Reshaping a nanobody against a MarR family regulator

The surface this nanobody covers on its target, a MarR family transcriptional regulator from Sphingobacteriaceae, is a patch of strands lined with aromatic side chains. Beside it lie a lysine-bearing loop and parts of neighbouring helices.

The target sequence, which may be one domain of the protein: MALYRKECMPLGRNAIEVMLYAYGKPGITLSEVSRNLLHCNISQTKRTINTLVSKGVFWSFGYGKKGKPKRFYLSEEGNKHASVYLSFLNAE

The starting nanobody (VHH), 119 residues long: QVQLQESGGGLVQSGGSLRLSCAASRNISDFLEMGWYRQAPGNQRELVASIYSDGDTDYVDSVKGRFTISRDIAENTVYLQMNSLNPEDTAVYYCKGFLDEGRVVYDYWGKGTQVTVSS

This is the structural model for those sequences.
Amino acid sequence: MALYRKECMPLGRNAIEVMLYAYGKPGITLSEVSRNLLHCNISQTKRTINTLVSKGVFWSFGYGKKGKPKRFYLSEEGNKHASVYLSFLNAE
Amino acid sequence: QVQLQESGGGLVQSGGSLRLSCAASRNISDFLEMGWYRQAPGNQRELVASIYSDGDTDYVDSVKGRFTISRDIAENTVYLQMNSLNPEDTAVYYCKGFLDEGRVVYDYWGKGTQVTVSS
Repeated sequence: MALYRKECMPLGRNAIEVMLYAYGKPGITLSEVSRNLLHCNISQTKRTINTLVSKGVFWSFGYGKKGKPKRFYLSEEGNKHASVYLSFLNAE
Repeated sequence: QVQLQESGGGLVQSGGSLRLSCAASRNISDFLEMGWYRQAPGNQRELVASIYSDGDTDYVDSVKGRFTISRDIAENTVYLQMNSLNPEDTAVYYCKGFLDEGRVVYDYWGKGTQVTVSS
């Protein structure tokens, strides 16, 4: 059971918003999400995205070789969850 | 519907060489990453080497300098050249690919090919 807090929180609500933000996009980065979606510091954004990776919603690619940031992509399972969630939200 | 098919495994003497091939049914340029994994009996499947869409490569320390991952985009094939083999390299070798469909990345495994290194 996810519990939501009023501030920028890593569990539940923020994870859903990041998952939906990624829907239909190529890979996303921590700084992109921190700046454009959650408006949280990078550490909080990292925790949210790492939860999504650990739950199998995202694949993470890149080791930072050649200075490139990691990119996070929806897995097949993550895409299914996002699409179901979006269709539920749009049913109103 | 993506198929990855390994070949090139077999029995080889210690110190010998083998070249594994992984043929894909899709353009390998569509994969963000392809790689080789191996699994010895009683052990977990472990990463051996990866090749990324930009051609960059990465290796586990135990094979650095002995194994080389490469690809031929025209033939839709990824290779693993294995030199200076020793019995600890004995395993089933699996090809894995992460296919980028633009919005979603899917993972696919091959069926594996046996490599046996005798002393």

Residues are numbered sequentially along each chain, not by an antibody scheme. At the start, the binder's CDR3 lies across the target's Trp59, Phe61 and Tyr73 and reaches Glu76 and Asn79. CDR1 also touches Phe61 and Tyr73, while CDR2 faces the target loop carrying Tyr63 and Lys65.

Every structure and binding outcome here comes from a model's predictions, not from measurement. Each design edits the running best and is compared with it.

Design 1. Changing tyrosine 52 to asparagine in CDR2 is expected to help. The tyrosine only grazes the target's Tyr63, and the asparagine has no steady contact, so no new interaction explains the gain. Perhaps a smaller side chain leaves the target loop more room. This becomes the running best.

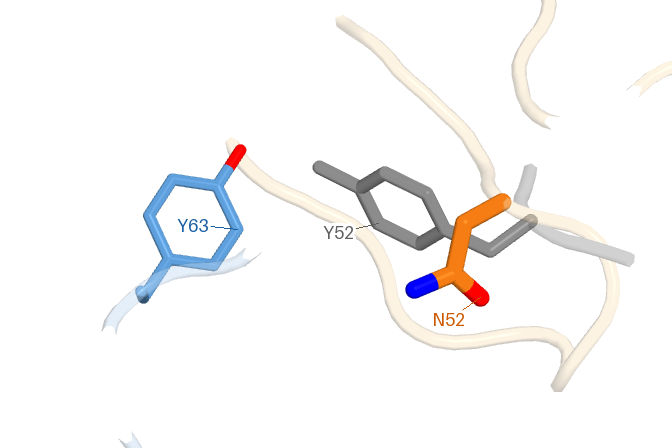
Tyrosine 52 to asparagine near Tyr63, with the old side chain gray, the new one orange and target residues blue. Here and below, any dashes link polar atoms that lie close in one sampled model; the text follows the consensus of the predictions, so the two can differ.

Design 2. With valine 105 to tryptophan in CDR3, computed binding goes down sharply. The valine nestles against the target's Trp59, Phe61 and Tyr73, while hydrogen bonds involving the backbone tie it to Trp59 and Leu74. The model cannot place the variant reliably, probably because a double ring is too big for a spot held so close to the target. Valine stays.

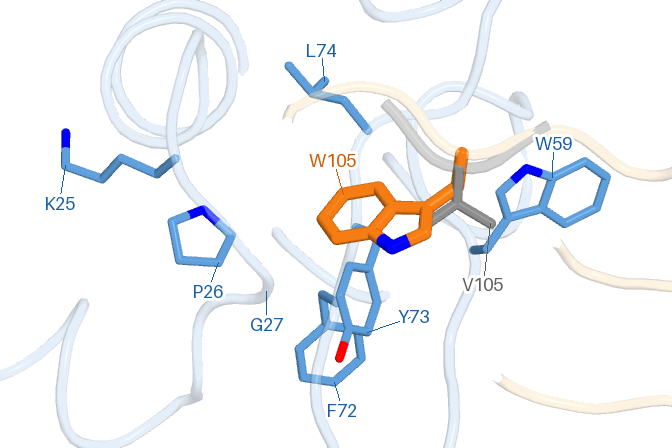
Valine 105 to tryptophan, laid onto the earlier design's pose, with target residues including Trp59, Tyr73 and Leu74.

Design 3. Glutamate 33 to glutamine, in CDR1, ranks about the same. Both side chains rest on the target's Phe61, and the glutamine adds a hydrogen bond to Tyr63 with no evident payoff. Their shapes are nearly identical, so the charge seems to matter little here. The running best is unchanged.

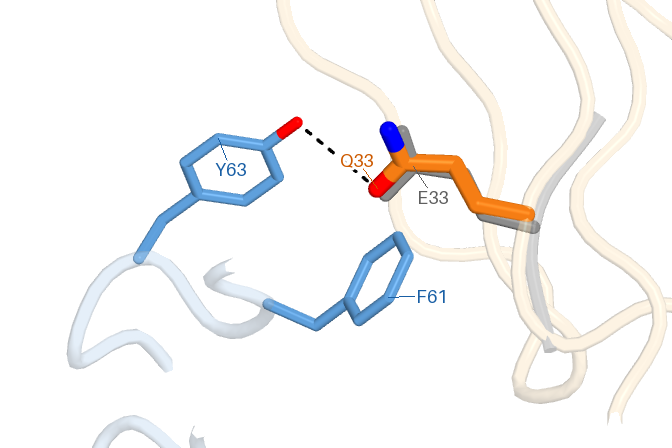
Glutamate 33 to glutamine beside the target's Phe61 and Tyr63.

Design 4. Aspartate 54 to tyrosine in CDR2, together with phenylalanine 98 to leucine in CDR3, scores far below the running best. The aspartate forms a salt bridge with the target's Lys68, and the phenylalanine lies against Trp59 and Phe61. The variant gives up both a charge and an aromatic ring, and its position on the target is uncertain. Either edit could be responsible, and neither is kept.

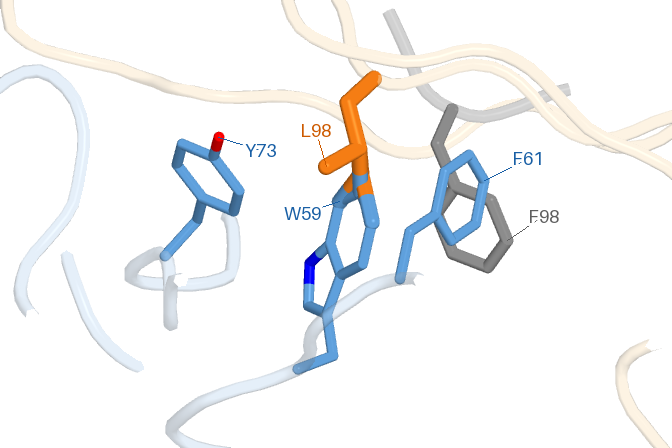
Phenylalanine 98 to leucine with the target's Trp59, Phe61 and Tyr73.

Design 5. On its own, phenylalanine 98 to threonine is expected to hurt badly. A short, polar side chain replaces the ring that meets the target's Trp59 and Phe61, and no dependable binding arrangement emerges. Threonine likely cannot cover these broad aromatic faces. Phenylalanine remains.

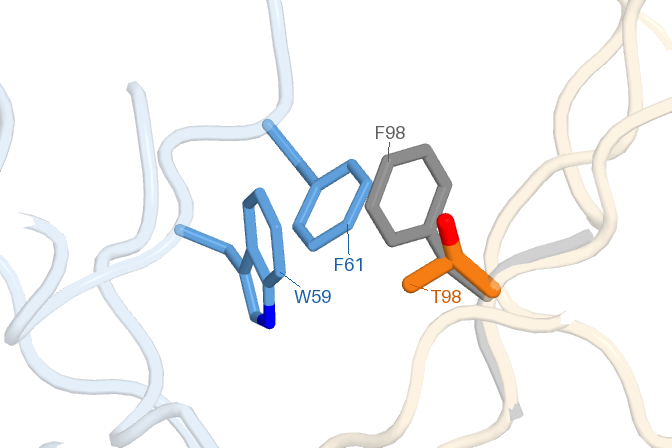
Phenylalanine 98 to threonine, laid onto the earlier design's pose, near Trp59 and Phe61.

Design 6. Pairing glutamate 33 to glutamine with aspartate 107 to proline in CDR3 ranks better. Position 33 still touches the target's Phe61 and position 107 still touches Trp59, while the binder's Asn52 now settles against Tyr63. The glutamine alone changed little in design 3, which points to the proline, at least in this pairing. It may stiffen the loop and suit a tryptophan face better than a charged group does. Both edits carry forward.

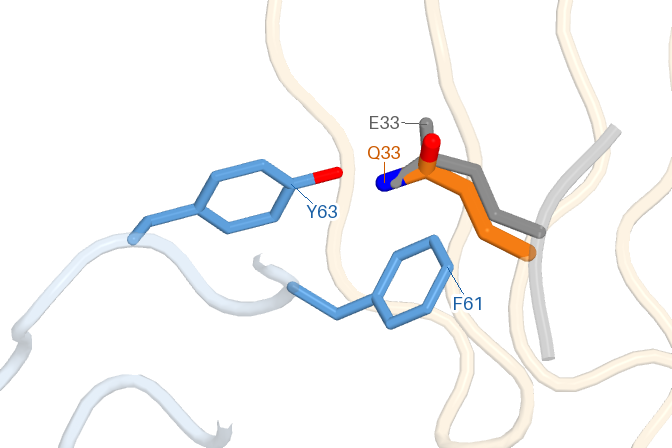
Glutamate 33 to glutamine with the target's Phe61 and Tyr63.

Design 7. Computed binding goes down with proline 107 to leucine. Leucine still reaches the target's Trp59, but CDR2 loses Ser50's hydrogen bond to Tyr63, Asn52's contact with that ring and Asp56's salt bridge to Lys65. Such distant losses suggest a shift in how the binder sits, so being nonpolar does not seem enough at 107. Proline is retained.

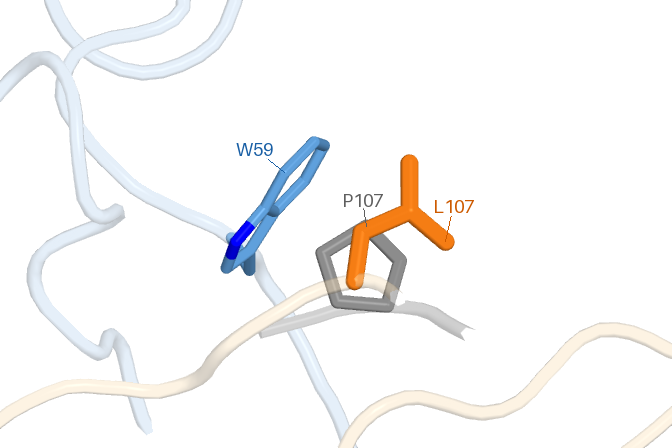
Proline 107 to leucine against the target's Trp59.

Design 8. Aspartate 58 to valine, in CDR2, leaves computed binding about level. The aspartate formed a salt bridge with the target's Lys65 in the starting design, but in the running best it simply leans on Tyr63. Valine does the same, so this contact appears not to need a charge. The edit is not adopted.

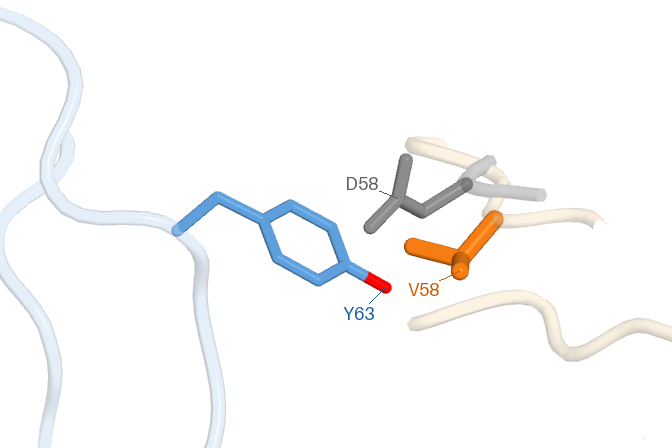
Aspartate 58 to valine next to the target's Tyr63.

Design 9. Two neighbouring CDR3 edits, tyrosine 106 to tryptophan and proline 107 to histidine, together rank far worse. The tyrosine sits against the target's Glu76 and the proline against Trp59, whereas the variant cannot be placed with confidence. Added bulk or the loss of proline's rigidity could be the cause, but the two edits cannot be separated. Both are dropped.

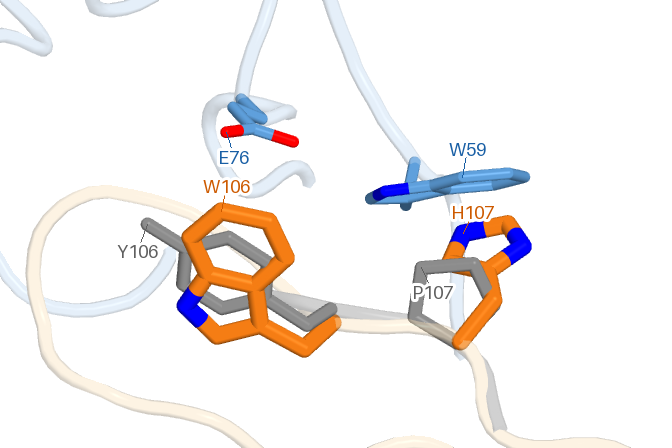
Tyrosine 106 to tryptophan and proline 107 to histidine, laid onto the earlier design's pose, near Glu76 and Trp59.

Design 10. Proline 107 to tryptophan also scores far below the running best. A tryptophan might in principle stack on the target's Trp59, where the proline rests, yet the model finds no convincing fit. Taken with leucine's result, this suggests that the position prefers a compact residue. Proline stays.

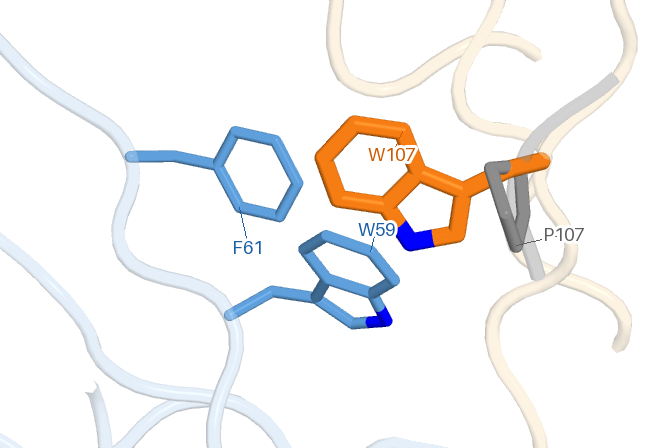
Proline 107 to tryptophan, laid onto the earlier design's pose, near Trp59 and Phe61.

Design 11. Aspartate 100 to leucine, in CDR3, sends computed binding up by a wide margin. The aspartate hardly reaches the target's Tyr73, while the leucine packs against it, plausibly because a hydrocarbon side chain suits the ring and sheds water more easily. The binder's Arg103 also moves from Gly24 to Tyr23, hydrogen bonding to its backbone, and Asp56 gains packing against Lys65. This is the new running best.

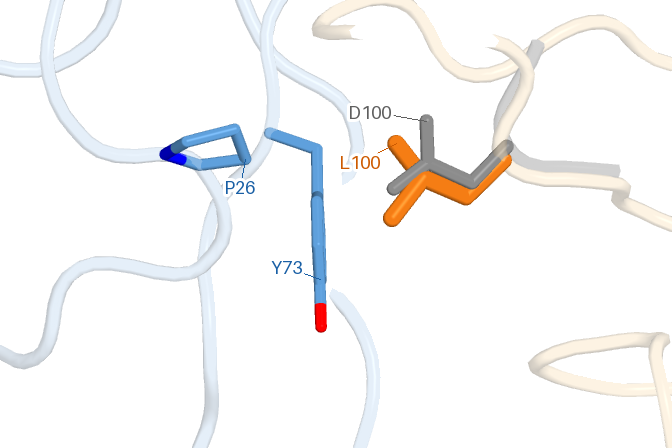
Aspartate 100 to leucine with the target's Pro26 and Tyr73.

Design 12. Serine 50 to asparagine, in CDR2, is expected to hurt. The serine hydrogen bonds to the target's Tyr63, which the asparagine only brushes. The binder also loses Asp56's packing on Lys65 and Arg103's on Asn79. Asparagine is polar too, but its longer side chain apparently has the wrong geometry for this bond. Serine is kept.

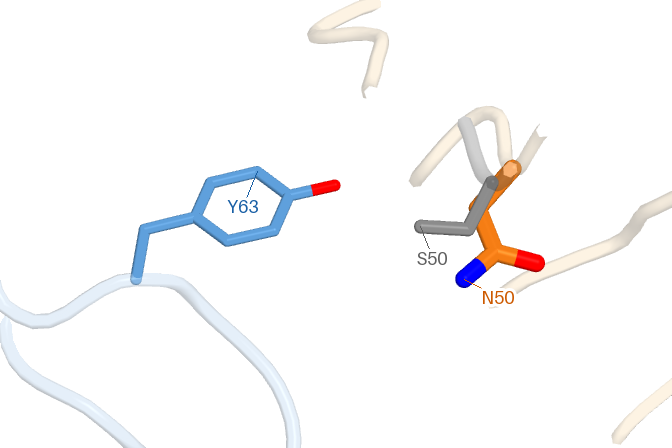
Serine 50 to asparagine beside the target's Tyr63.

Design 13. Shortening leucine 32 to valine in CDR1 makes little difference to the ranking. Valine preserves the contacts with the target's Phe61 and Tyr73, so a smaller aliphatic group seems sufficient. Asp54's salt bridge to Lys68 and Asp56's packing on Lys65 disappear at no clear cost, hinting that neither is essential. The running best keeps leucine.

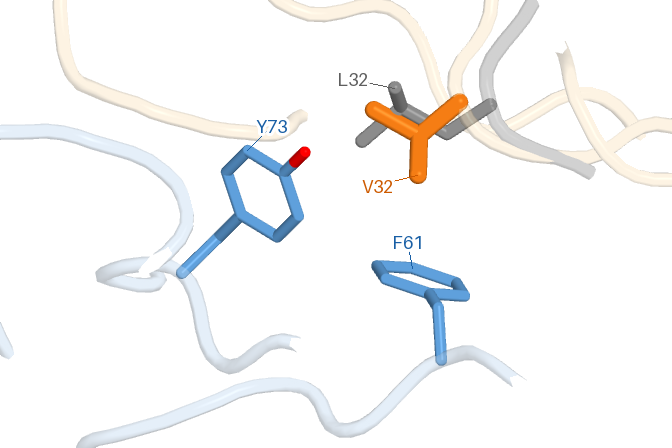
Leucine 32 to valine with the target's Phe61 and Tyr73.

Design 14. Valine 105 to phenylalanine ranks far worse. As with tryptophan, the valine's close fit among the target's Trp59, Phe61 and Tyr73 gives way to an uncertain placement. Even a single ring may be too large, and could pry the binder's backbone away from Leu74. The edit is discarded.

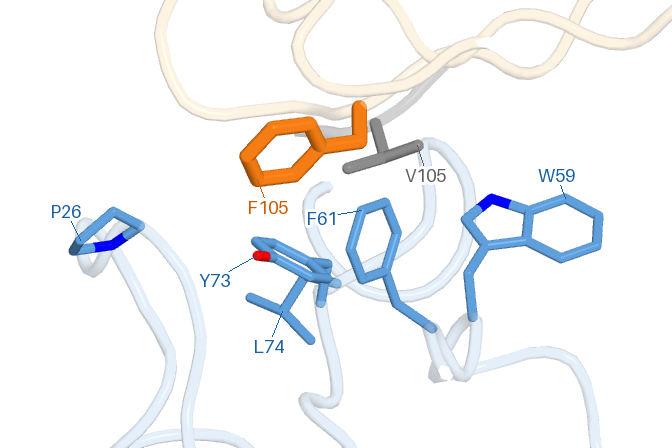
Valine 105 to phenylalanine among target residues including Trp59, Phe61, Tyr73 and Leu74.

Design 15. With phenylalanine 98 to isoleucine, computed binding goes down steeply. Isoleucine holds on to the target's Trp59 but loses Phe61, and the interface rearranges. The binder's Leu32 and Gln33 pick up Trp59, Asn52 takes up Phe61 as Gln33 leaves it, and Arg103 loses its bond to the Tyr23 backbone. Together with threonine's result, this suggests that position 98 needs a broad ring to span both aromatics. Phenylalanine stays.

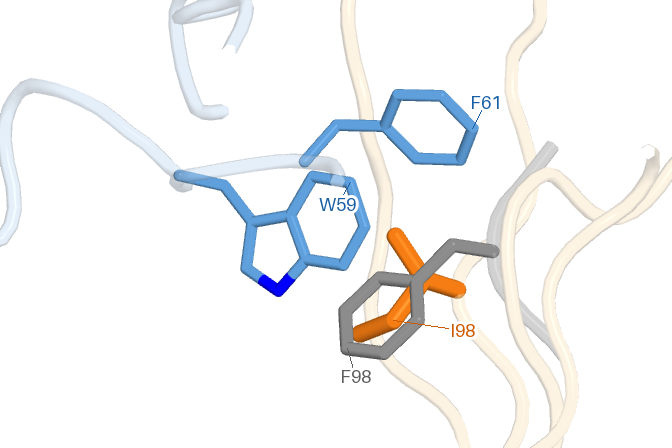
Phenylalanine 98 to isoleucine near the target's Trp59 and Phe61.

Design 16. Glutamine 33 to methionine scores far below the running best. Methionine still touches the target's Phe61, so that contact does not explain the drop. Elsewhere, Asn52 leaves Tyr63, Asp56 stops packing on Lys65, and Arg103 trades its bond to the Tyr23 backbone for contacts with Gly24, Lys25 and Pro26. Since glutamate and glutamine performed alike, a polar tip may be what matters. Glutamine is retained.

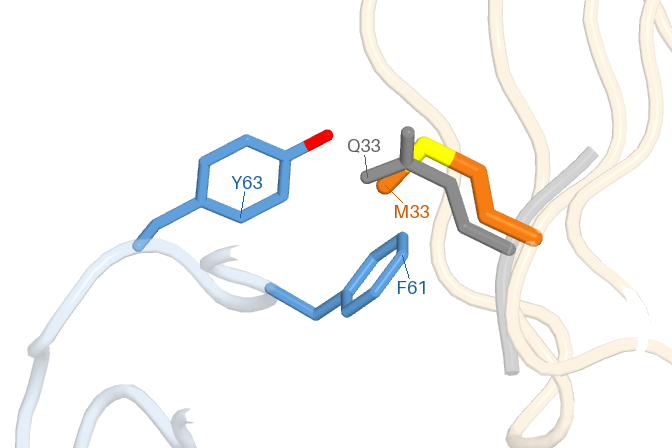
Glutamine 33 to methionine with the target's Phe61 and Tyr63.

Design 17. Leucine 32 to phenylalanine, combined with aspartate 56 to asparagine in CDR2, is expected to hurt a great deal. The phenylalanine keeps leucine's contacts with the target's Phe61 and Tyr73. The aspartate packs on Tyr63 and Lys65 and forms salt bridges with Lys65 and Lys68, whereas asparagine merely skims Tyr63 and Lys68. Asn52 also loses Tyr63. The missing charge is a plausible cause, but crowding at 32 cannot be excluded. Neither edit carries forward.

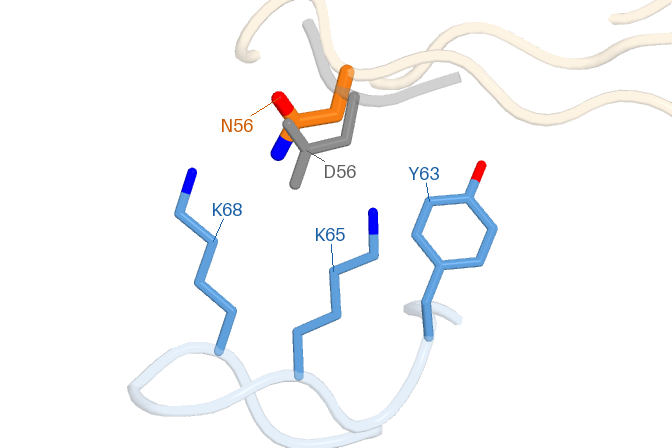
Aspartate 56 to asparagine facing the target's Tyr63, Lys65 and Lys68.

Design 18. Serine 50 to isoleucine ranks worse. Isoleucine presses against the target's Tyr63 but has no hydroxyl to hydrogen bond with it. Polar and nonpolar replacements have both lost that bond and scored lower, suggesting that serine's small size and hydroxyl suit this spot. The running best stands.

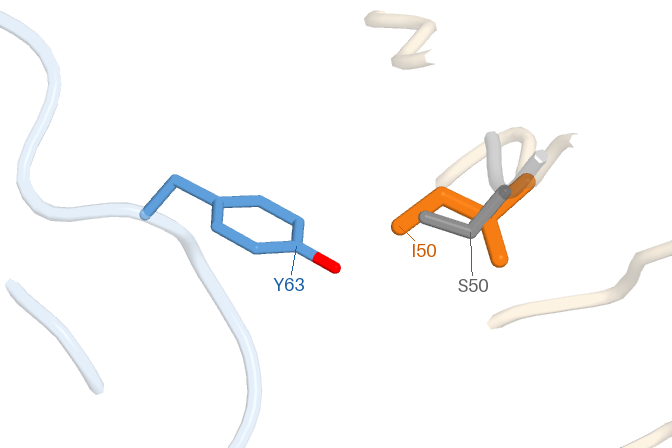
Serine 50 to isoleucine against the target's Tyr63.

The best design overall is design 11, which ranks far better than the start and has a confidently predicted interface. It carries glutamate 33 to glutamine, tyrosine 52 to asparagine, aspartate 100 to leucine and aspartate 107 to proline.

Its sequence: QVQLQESGGGLVQSGGSLRLSCAASRNISDFLQMGWYRQAPGNQRELVASINSDGDTDYVDSVKGRFTISRDIAENTVYLQMNSLNPEDTAVYYCKGFLLEGRVVYPYWGKGTQVTVSS

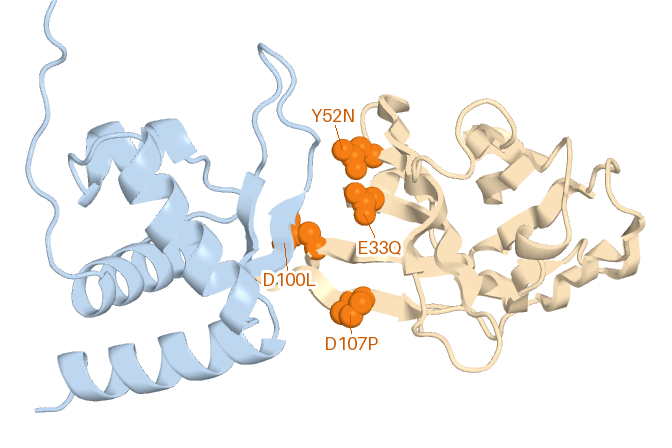
The final complex, with the target pale blue, the binder pale orange and the side chains that differ from the start as orange spheres.

The predictions favor a binder whose CDR3 closely fits the target's Trp59, Phe61 and Tyr73. That means an aromatic ring at 98, a compact valine at 105 with its backbone paired to Leu74, a nonpolar leucine at 100 and a proline at 107. Alongside them, the binder's Arg103, Val104 and Tyr106 cover the helical edge at Tyr23, Asn79 and Glu76, though none was edited alone.

Toward the target's Tyr63 and nearby lysines, the predictions favor small polar residues, with serine at 50 and asparagine at 52. The aspartates at 54 and 56 complement the lysines, but their individual value is unproven. In CDR1, position 33 does well with a polar side chain and 32 with leucine or valine, while 58 in CDR2 accepts aspartate or valine. The edits to avoid, by these predictions, are rings at 105, bulky residues at 107, loss of the ring at 98, methionine at 33 and larger side chains that break the hydrogen bond at 50.